The target is a recombinase, possibly a single domain of it.

Target sequence: MRHTGTSFAEARANRTRKYDEKIKPVVEDLLDYGLGSAALANALNTKGHVTVTGKEYTTASVVALLARLFK

Starting binder, a 125-residue nanobody: DVQLVESGGGSVQAGGSLRLSCAASGKPSRSLTMGWFRQAPGKEREGVAAGNRILGTTYYADSVKGRFTVSLDNAENTVYLQMNSLKPEDTALYYCAAGRVLDGGPLRPERYDYWGQGTQVTVSS

A model of the two together, with the target as the first chain:
């Protein structure tokens, strides 16, 4: 299989975009329950979601996610 | 998608107080930022106060700082504007607005997708 011409930066951006597309409806449903950022982090973790870099959600990483999703 | 209903407007004497309410119907994920705007006759609509349910941040026009307080009730999907020490120059039609944007320009009316019909506030000297 031929090597793609995608750079490291481009590959990271594509991964983030695909992650965001998958997680956005989950986040919207939780927001529609009225959850704030701390409760949203707990709910995402309980549902087995990890951040785009594979880490557990914190309030800070939820805030960063939300800023990215709703720009 | 989202409908906004303001209430609480009316007439008061200078120095008085009023509390405006705005209930948003529809999905809370579409009203992440809610704000209050006002327009007096012959003037442009201006941002007064806004709040963000996610970041918890609030924003105020310089002309109302220390006198007005915006607050959000996420459980009721409602925003309030407590207006104290009212002045005749606060007389205006007050609008509630809602949008999804979490960065930049919370007092800029072009950043808001949904608008209420307005509630009149009249402050007599």
């Amino acid at each position: 299989m031929r090597h793609t011409g995608t750079s490291f930066a481009e590959a990271r951006a594509n991964r983030t975009r695909k992650y965001d597309e998958k997680i956005k409806p989950v986040v919207e449903d939780l927001l529609d329950y009225g959850l704030g950022s701390a409760a949203l982090a707990n709910a995402l973790n309980t549902k087995g979601h990890v951040t785009v870099t594979g880490k557990e959600y914190t309030t800070a990483s939820v805030v960063a996610l939300l800023a990215r999703l709703f720009k | 998608d989202v409908q906004l209903v303001e209430s609480g407007g009316g007439s008061v004497q200078a120095g008085g107080s009023l509390r405006l309410s705005c209930a948003a119907s529809g999905k809370p994920s579409r009203s992440l930022t809610m704000g209050w705007f006002r327009q007096a006759p012959g003037k442009e609509r201006e941002g007064v106060a806004a709040g963000n349910r996610i970041l918890g941040t609030t924003y105020y026009a310089d002309s109302v700082k220390g006198r007005f307080t915006v607050s959000l009730d996420n459980a009721e999907n409602t925003v309030y504007l407590q207006m104290n020490s009212l002045k005749p120059e606060d007389t205006a039609l007050y609008y509630c607005a809602a949008g999804r944007v979490l960065d930049g320009g919370p007092l800029r009316p072009e950043r808001y997708d949904y608008w209420g019909q307005g509630t009149q506030v009249t402050v007599s000297s």

The site is largely helical. Target Glu28, Asp29 and Asp32 form an acidic edge beside a hydrophobic patch that includes Leu31, Val63, Leu66 and Phe70. All structures and binding outcomes described here were computed, and none was measured. Numbering is sequential along each chain, and mutations and headings always refer to the binder.

At the start, binder Lys27, Pro28 and Ser29 in CDR1 gathered around target Asp32. Binder Leu32 in CDR1, Ile54 and Leu55 in CDR2, and Leu102 in CDR3 covered the patch, while Arg100 in CDR3 reached both regions. This design was the first lead.

## Step 1: positions 32, 100 and 103

Leu32Tyr/Arg100Thr/Asp103Pro ranked lower than the starting design. Binder Leu32 had rested against target Leu31 and Phe70, and binder Arg100 had formed a salt bridge with target Glu28. The variant could not be placed reliably, but threonine cannot supply that charge, and tyrosine may have been too bulky.

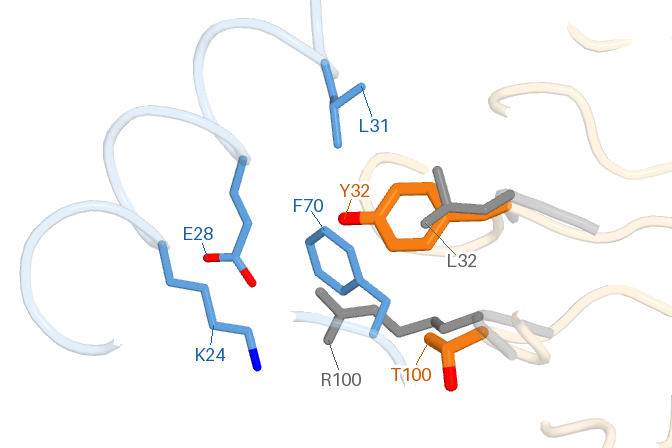
Leu32Tyr and Arg100Thr near target Lys24, Glu28, Leu31 and Phe70, with old side chains gray, new ones orange and target residues blue. Throughout, dashed lines are the polar contacts of just the one model drawn; some don't hold up in repeat predictions, and the text doesn't count them.

## Step 2: positions 32, 55 and 100

Leu32Ile/Leu55Phe/Arg100Phe reduced predicted binding and left the binding mode uncertain. Phenylalanine at position 100 could not keep the salt bridge to target Glu28. The other mutations reshaped side chains that had met target Leu31, Val63 and Phe70, perhaps spoiling their fit.

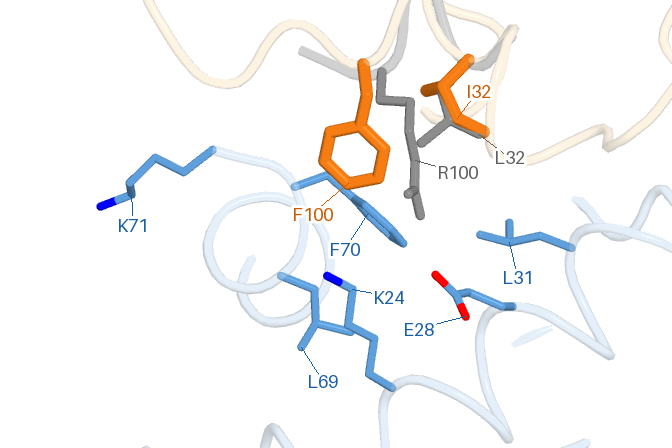
Arg100Phe and Leu32Ile, overlaid on the starting pose, near target Glu28, Leu31 and Phe70.

## Step 3: positions 28, 102 and 104

With Pro28Ser/Leu102Val/Gly104Asp, predicted affinity fell. Binder Leu102 had lain against target Leu66 and Phe70, with a backbone hydrogen bond to the latter, whereas binder Gly104 had no lasting contact. No dependable complex emerged, but the shorter valine may have covered the patch less well.

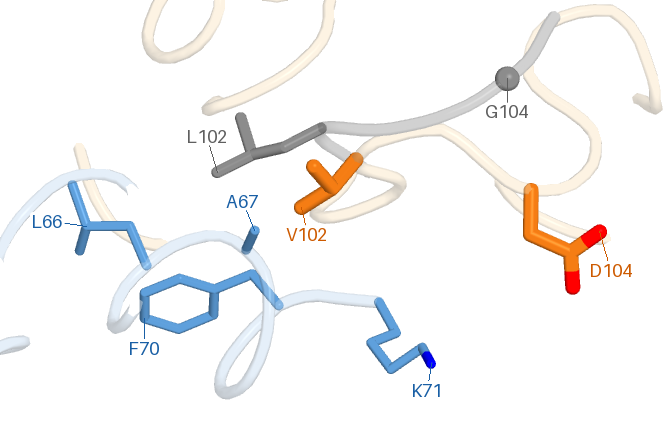
Leu102Val and Gly104Asp beside target Leu66, Ala67, Phe70 and Lys71.

## Step 4: positions 28, 29 and 32

Pro28Lys/Ser29Ala/Leu32Gly made the modelled interaction much weaker. Alanine lacks the hydroxyl through which binder Ser29 had bonded to target Asp32, and glycine offers no side chain to target Leu31 and Phe70. Those losses may have loosened CDR1, although no trustworthy pose was available to confirm it.

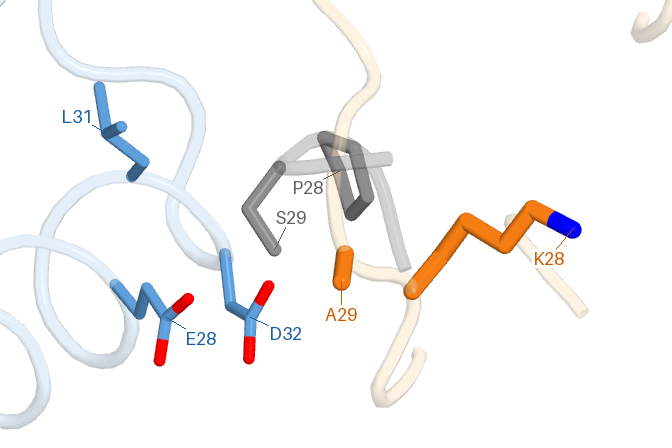
Ser29Ala and Pro28Lys beside target Glu28, Leu31 and Asp32.

## Step 5: positions 28 and 102

Pro28Thr/Leu102Val had lower predicted affinity than the current lead, and its placement was uncertain. Binder Pro28 had touched target Asp32, and its ring may have steadied the loop. Its removal could not be separated from the shortening at position 102.

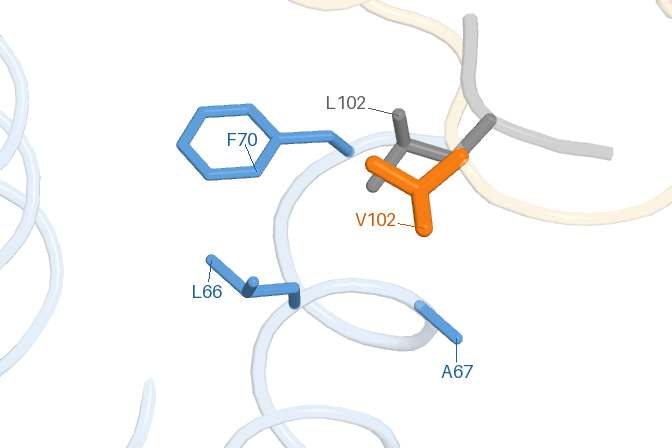
Leu102Val facing target Leu66, Ala67 and Phe70.

## Step 6: positions 28 and 102

Pro28Ser/Leu102Val also ranked lower, again without a reliable pose. This repeated step 3 without Gly104Asp, so the added charge was not needed for a decline. Either the missing proline or poorer coverage of target Leu66 and Phe70 could have been responsible.

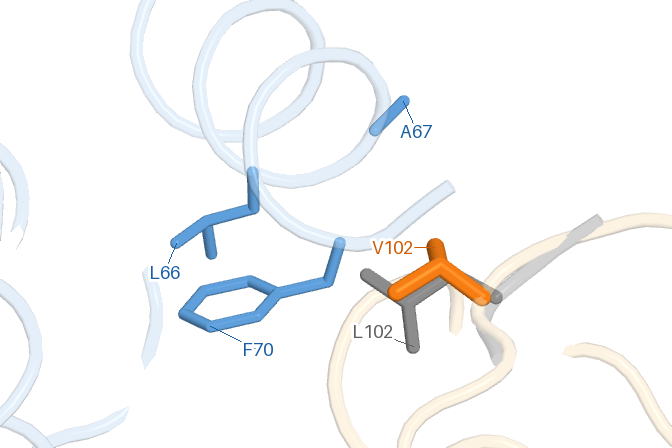
Leu102Val with target Leu66, Ala67 and Phe70.

## Step 7: positions 29 and 102

Ser29Asn/Leu102Phe greatly improved predicted binding and became the current lead. Binder Phe102 kept contact with target Leu66 and Phe70 and extended to Val63, Ala67 and Lys71, while its backbone hydrogen bond moved from target Phe70 to Lys71. The broad ring appeared to suit this hydrophobic helix face.

Binder Asn29 bonded to the backbone of target Asp32 and touched Gly34. Binder Lys27 and Pro28 left the interface, while Arg30 gained a salt bridge to target Asp29 and a hydrogen bond to the backbone of target Glu28. Both loops changed their contacts, so neither mutation could be credited alone.

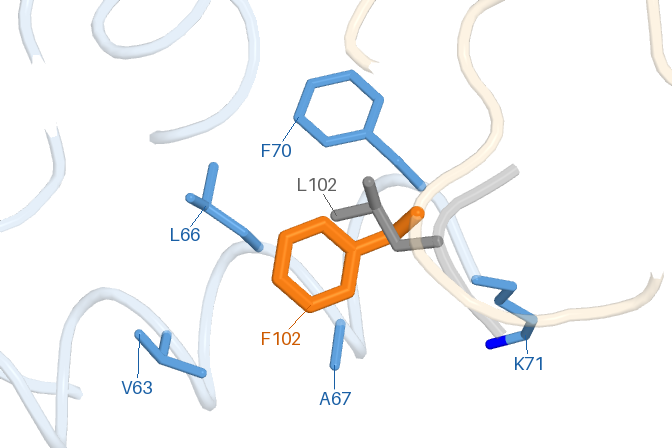
Leu102Phe among target Val63, Leu66, Ala67, Phe70 and Lys71.

## Step 8: positions 32 and 100

Leu32Tyr/Arg100Lys ranked far lower than the new lead and gave no dependable complex. Lysine retained the positive charge facing target Glu28, but that did not suffice here. Arginine's geometry may have mattered, or tyrosine may have crowded target Leu31 and Phe70.

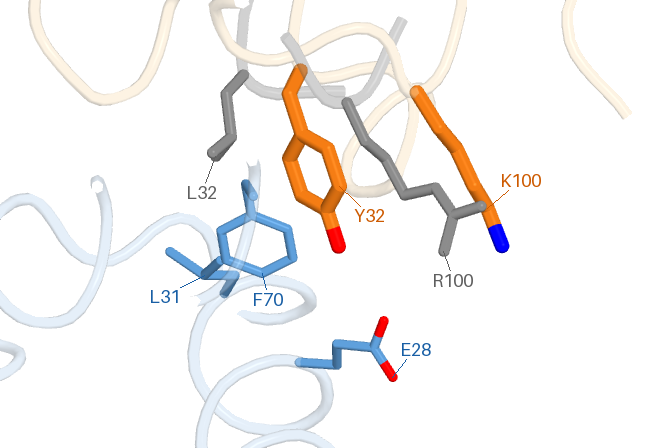
Leu32Tyr and Arg100Lys near target Glu28, Leu31 and Phe70.

## Step 9: positions 30, 100 and 104

After Arg30Gln/Arg100Thr/Gly104Arg, predicted affinity was lower. Binder Gln30 made no sustained contact and Thr100 only grazed target Phe70, so the salt bridges to target Glu28, Asp29 and Asp32 were gone. Binder Asn29 switched its hydrogen bond to the backbone of target Glu28, and binder Arg104 leaned on target Lys71. These contacts apparently did not compensate for leaving the acidic edge unpaired.

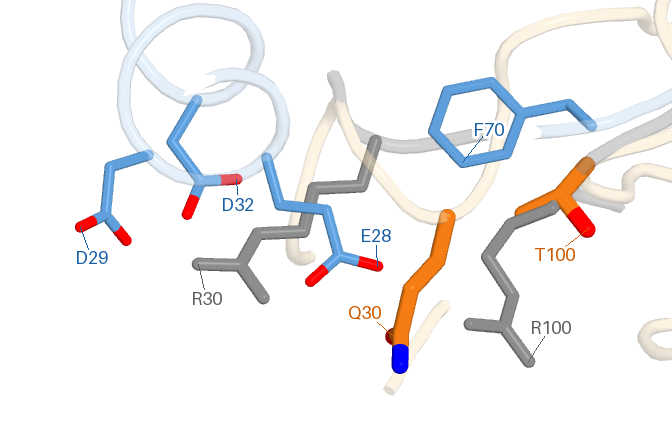
Arg30Gln and Arg100Thr near target Glu28, Asp29, Asp32 and Phe70.

## Step 10: positions 30, 102 and 103

Arg30Val/Phe102Trp/Asp103Trp sharply reduced predicted binding. Valine could not replace the salt bridges from binder Arg30 to target Asp29 and Asp32, and adjacent tryptophans may have overfilled the space around target Ala67. Without a reliable pose, both explanations remained tentative.

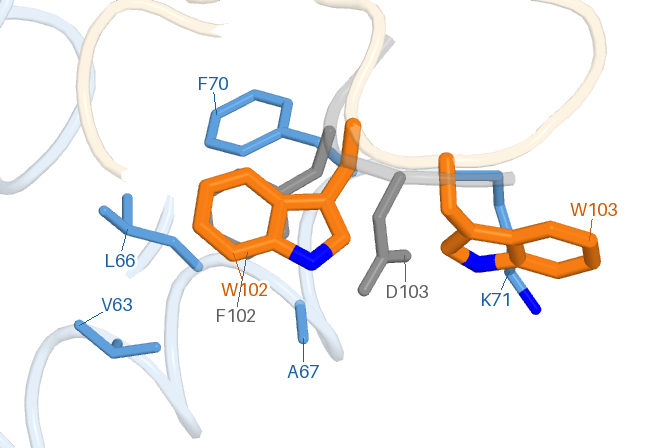
Phe102Trp and Asp103Trp beside target Val63, Leu66, Ala67, Phe70 and Lys71.

## Step 11: positions 29, 103 and 111

With Asn29Arg/Asp103Ser/Arg111Glu, the modelled interaction became much weaker and its geometry uncertain. Binder Asn29 had bonded to the backbone of target Asp32, and binder Arg111 in CDR3 to that of target Phe70 and Lys71. Glutamate cannot donate arginine's hydrogen bonds, and a long side chain may have fitted poorly at position 29.

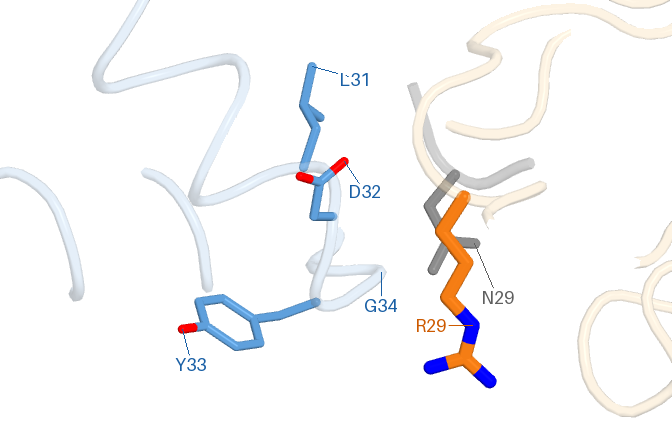
Asn29Arg near target Leu31, Asp32, Tyr33 and Gly34.

## Step 12: positions 32 and 103

Leu32Tyr/Asp103Tyr ranked far lower and could not be placed with confidence. Binder Asp103 had only brushed target Lys71, which made disturbed packing on target Leu31 and Phe70 a plausible cause. Every variant carrying Leu32Tyr had declined, though it was never tested alone.

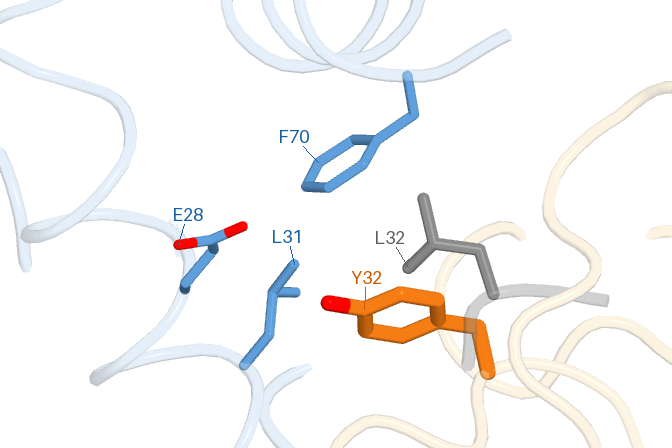
Leu32Tyr facing target Glu28, Leu31 and Phe70.

## Step 13: positions 30 and 101

For Arg30His/Val101Asp, predicted affinity fell steeply. Histidine is shorter than arginine and mostly neutral, so it was probably a poor partner for target Asp29 and Asp32. Aspartate introduced charge where binder Val101 had skimmed target Phe70 and Lys71. The new contacts could not be established.

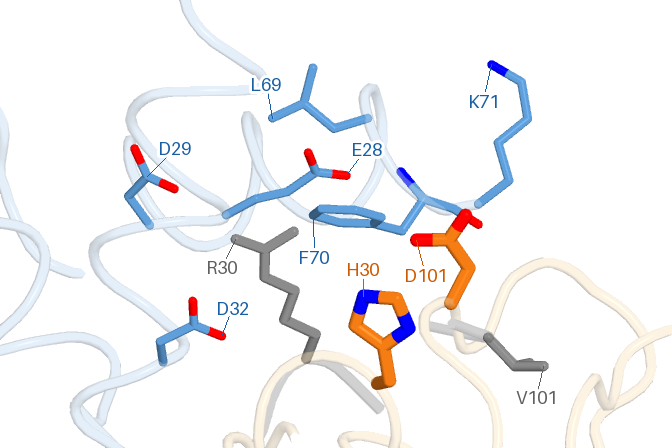
Arg30His and Val101Asp, overlaid on the lead's pose, near target Glu28, Asp29, Asp32, Phe70 and Lys71.

## Step 14: positions 55, 103 and 111

Leu55Ile/Asp103Phe/Arg111Lys greatly reduced predicted binding. Binder Phe103 reached target Val63 and Ala67, but binder Ile55 scarcely kept leucine's contact with target Val63. Binder Lys111 lost arginine's bonds to the target backbone, and binder Phe102 lost both its packing and its hydrogen bond with target Lys71. Releasing the end of the target chain probably outweighed the added hydrophobic contact.

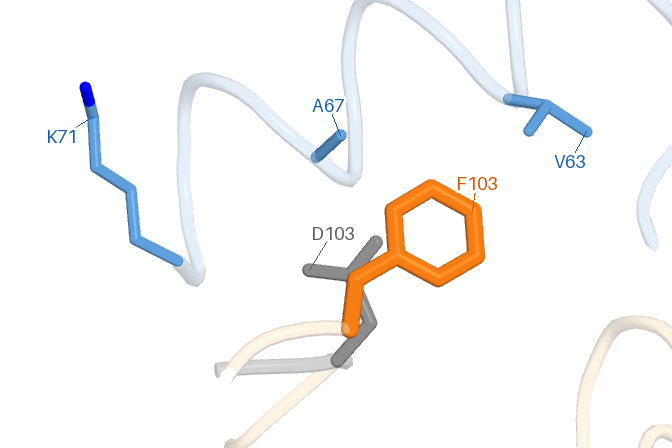
Asp103Phe near target Val63, Ala67 and Lys71.

## Step 15: positions 54, 101 and 104

Ile54Met/Val101Ile/Gly104Met raised predicted affinity and was carried forward as the current lead. Binder Met54 retained contact with target Leu66 and also reached Gly36 and Ser37, while binder Met104 settled against target Lys71. Binder Ile101 stayed peripheral, and binder Asn29 lost touch with target Gly34. The long, flexible methionines plausibly extended the interface at its margins, although neither was tested separately.

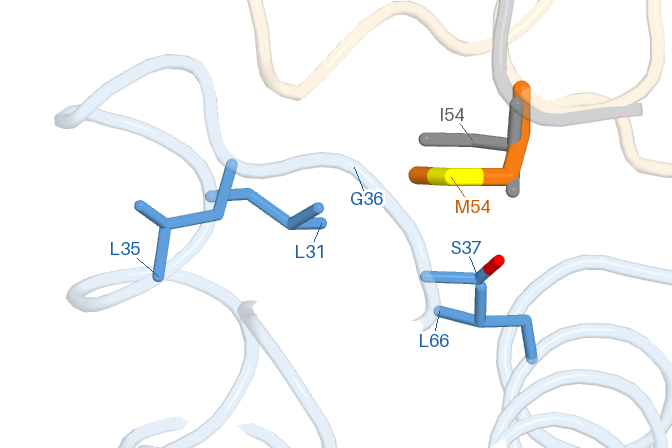
Ile54Met among target Leu31, Leu35, Gly36, Ser37 and Leu66.

## Step 16: positions 30, 32 and 101

Arg30Lys/Leu32Met/Ile101Gly ranked far lower, with no reliable bound arrangement. Binder Arg30 had by then paired with target Glu28, Asp29 and Asp32, a network that lysine's single amino group might not sustain. Methionine may also have altered the fit against target Leu31 and Phe70, and glycine may have loosened CDR3.

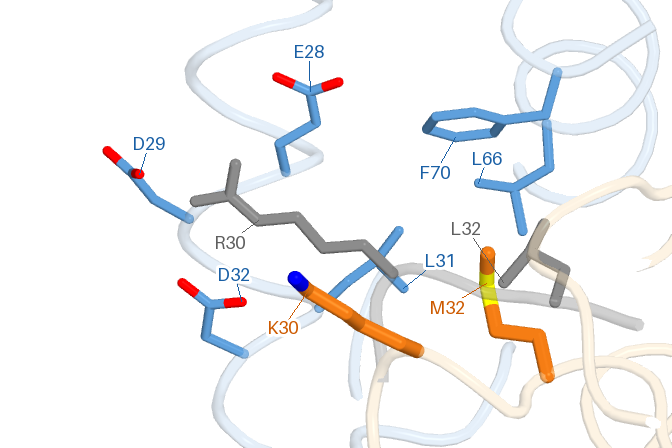
Arg30Lys and Leu32Met near target Glu28, Asp29, Leu31, Asp32 and Phe70.

## The best design and what the predictions favor

The step 15 design was the best overall and ranked far higher than the start, with a confidently predicted interface. It carried Ser29Asn/Ile54Met/Val101Ile/Leu102Phe/Gly104Met.

Final sequence: DVQLVESGGGSVQAGGSLRLSCAASGKPNRSLTMGWFRQAPGKEREGVAAGNRMLGTTYYADSVKGRFTVSLDNAENTVYLQMNSLKPEDTALYYCAAGRIFDMGPLRPERYDYWGQGTQVTVSS

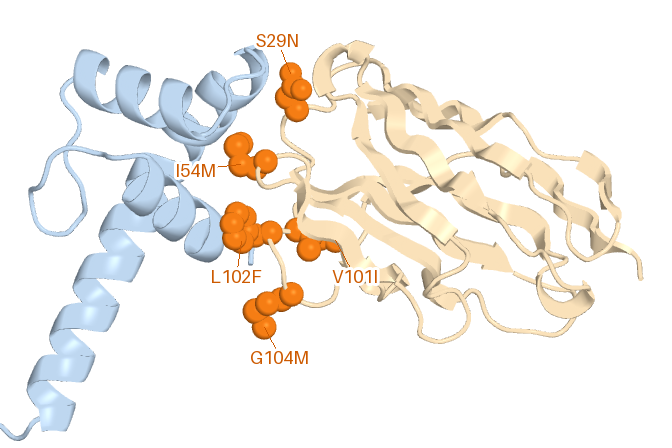
The final complex, with the target pale blue, the binder pale orange and side chains that differ from the start as orange spheres.

On the hydrophobic patch, the predictions favor phenylalanine at binder position 102, spanning target Val63, Leu66, Ala67 and Phe70, supported by leucines at binder positions 32 and 55. Methionines at binder positions 54 and 104 appear to suit the margins.

At the acidic edge they favor binder Arg30 for salt bridges, with Asn29 bonding to the target backbone. Binder Arg100 also seems worth keeping: it ended with only its packing on target Phe70, but every variant replacing it ranked lower. The end of the target chain is held by hydrogen bonds from binder Arg111 and the backbones of binder Phe102 and Asp103.

The predictions disfavor combinations that replace these arginines, even with lysine, alter binder Leu32 or Asp103, or put valine or tryptophan at binder position 102. Because every step combined mutations, each preference for a single position remains an inference.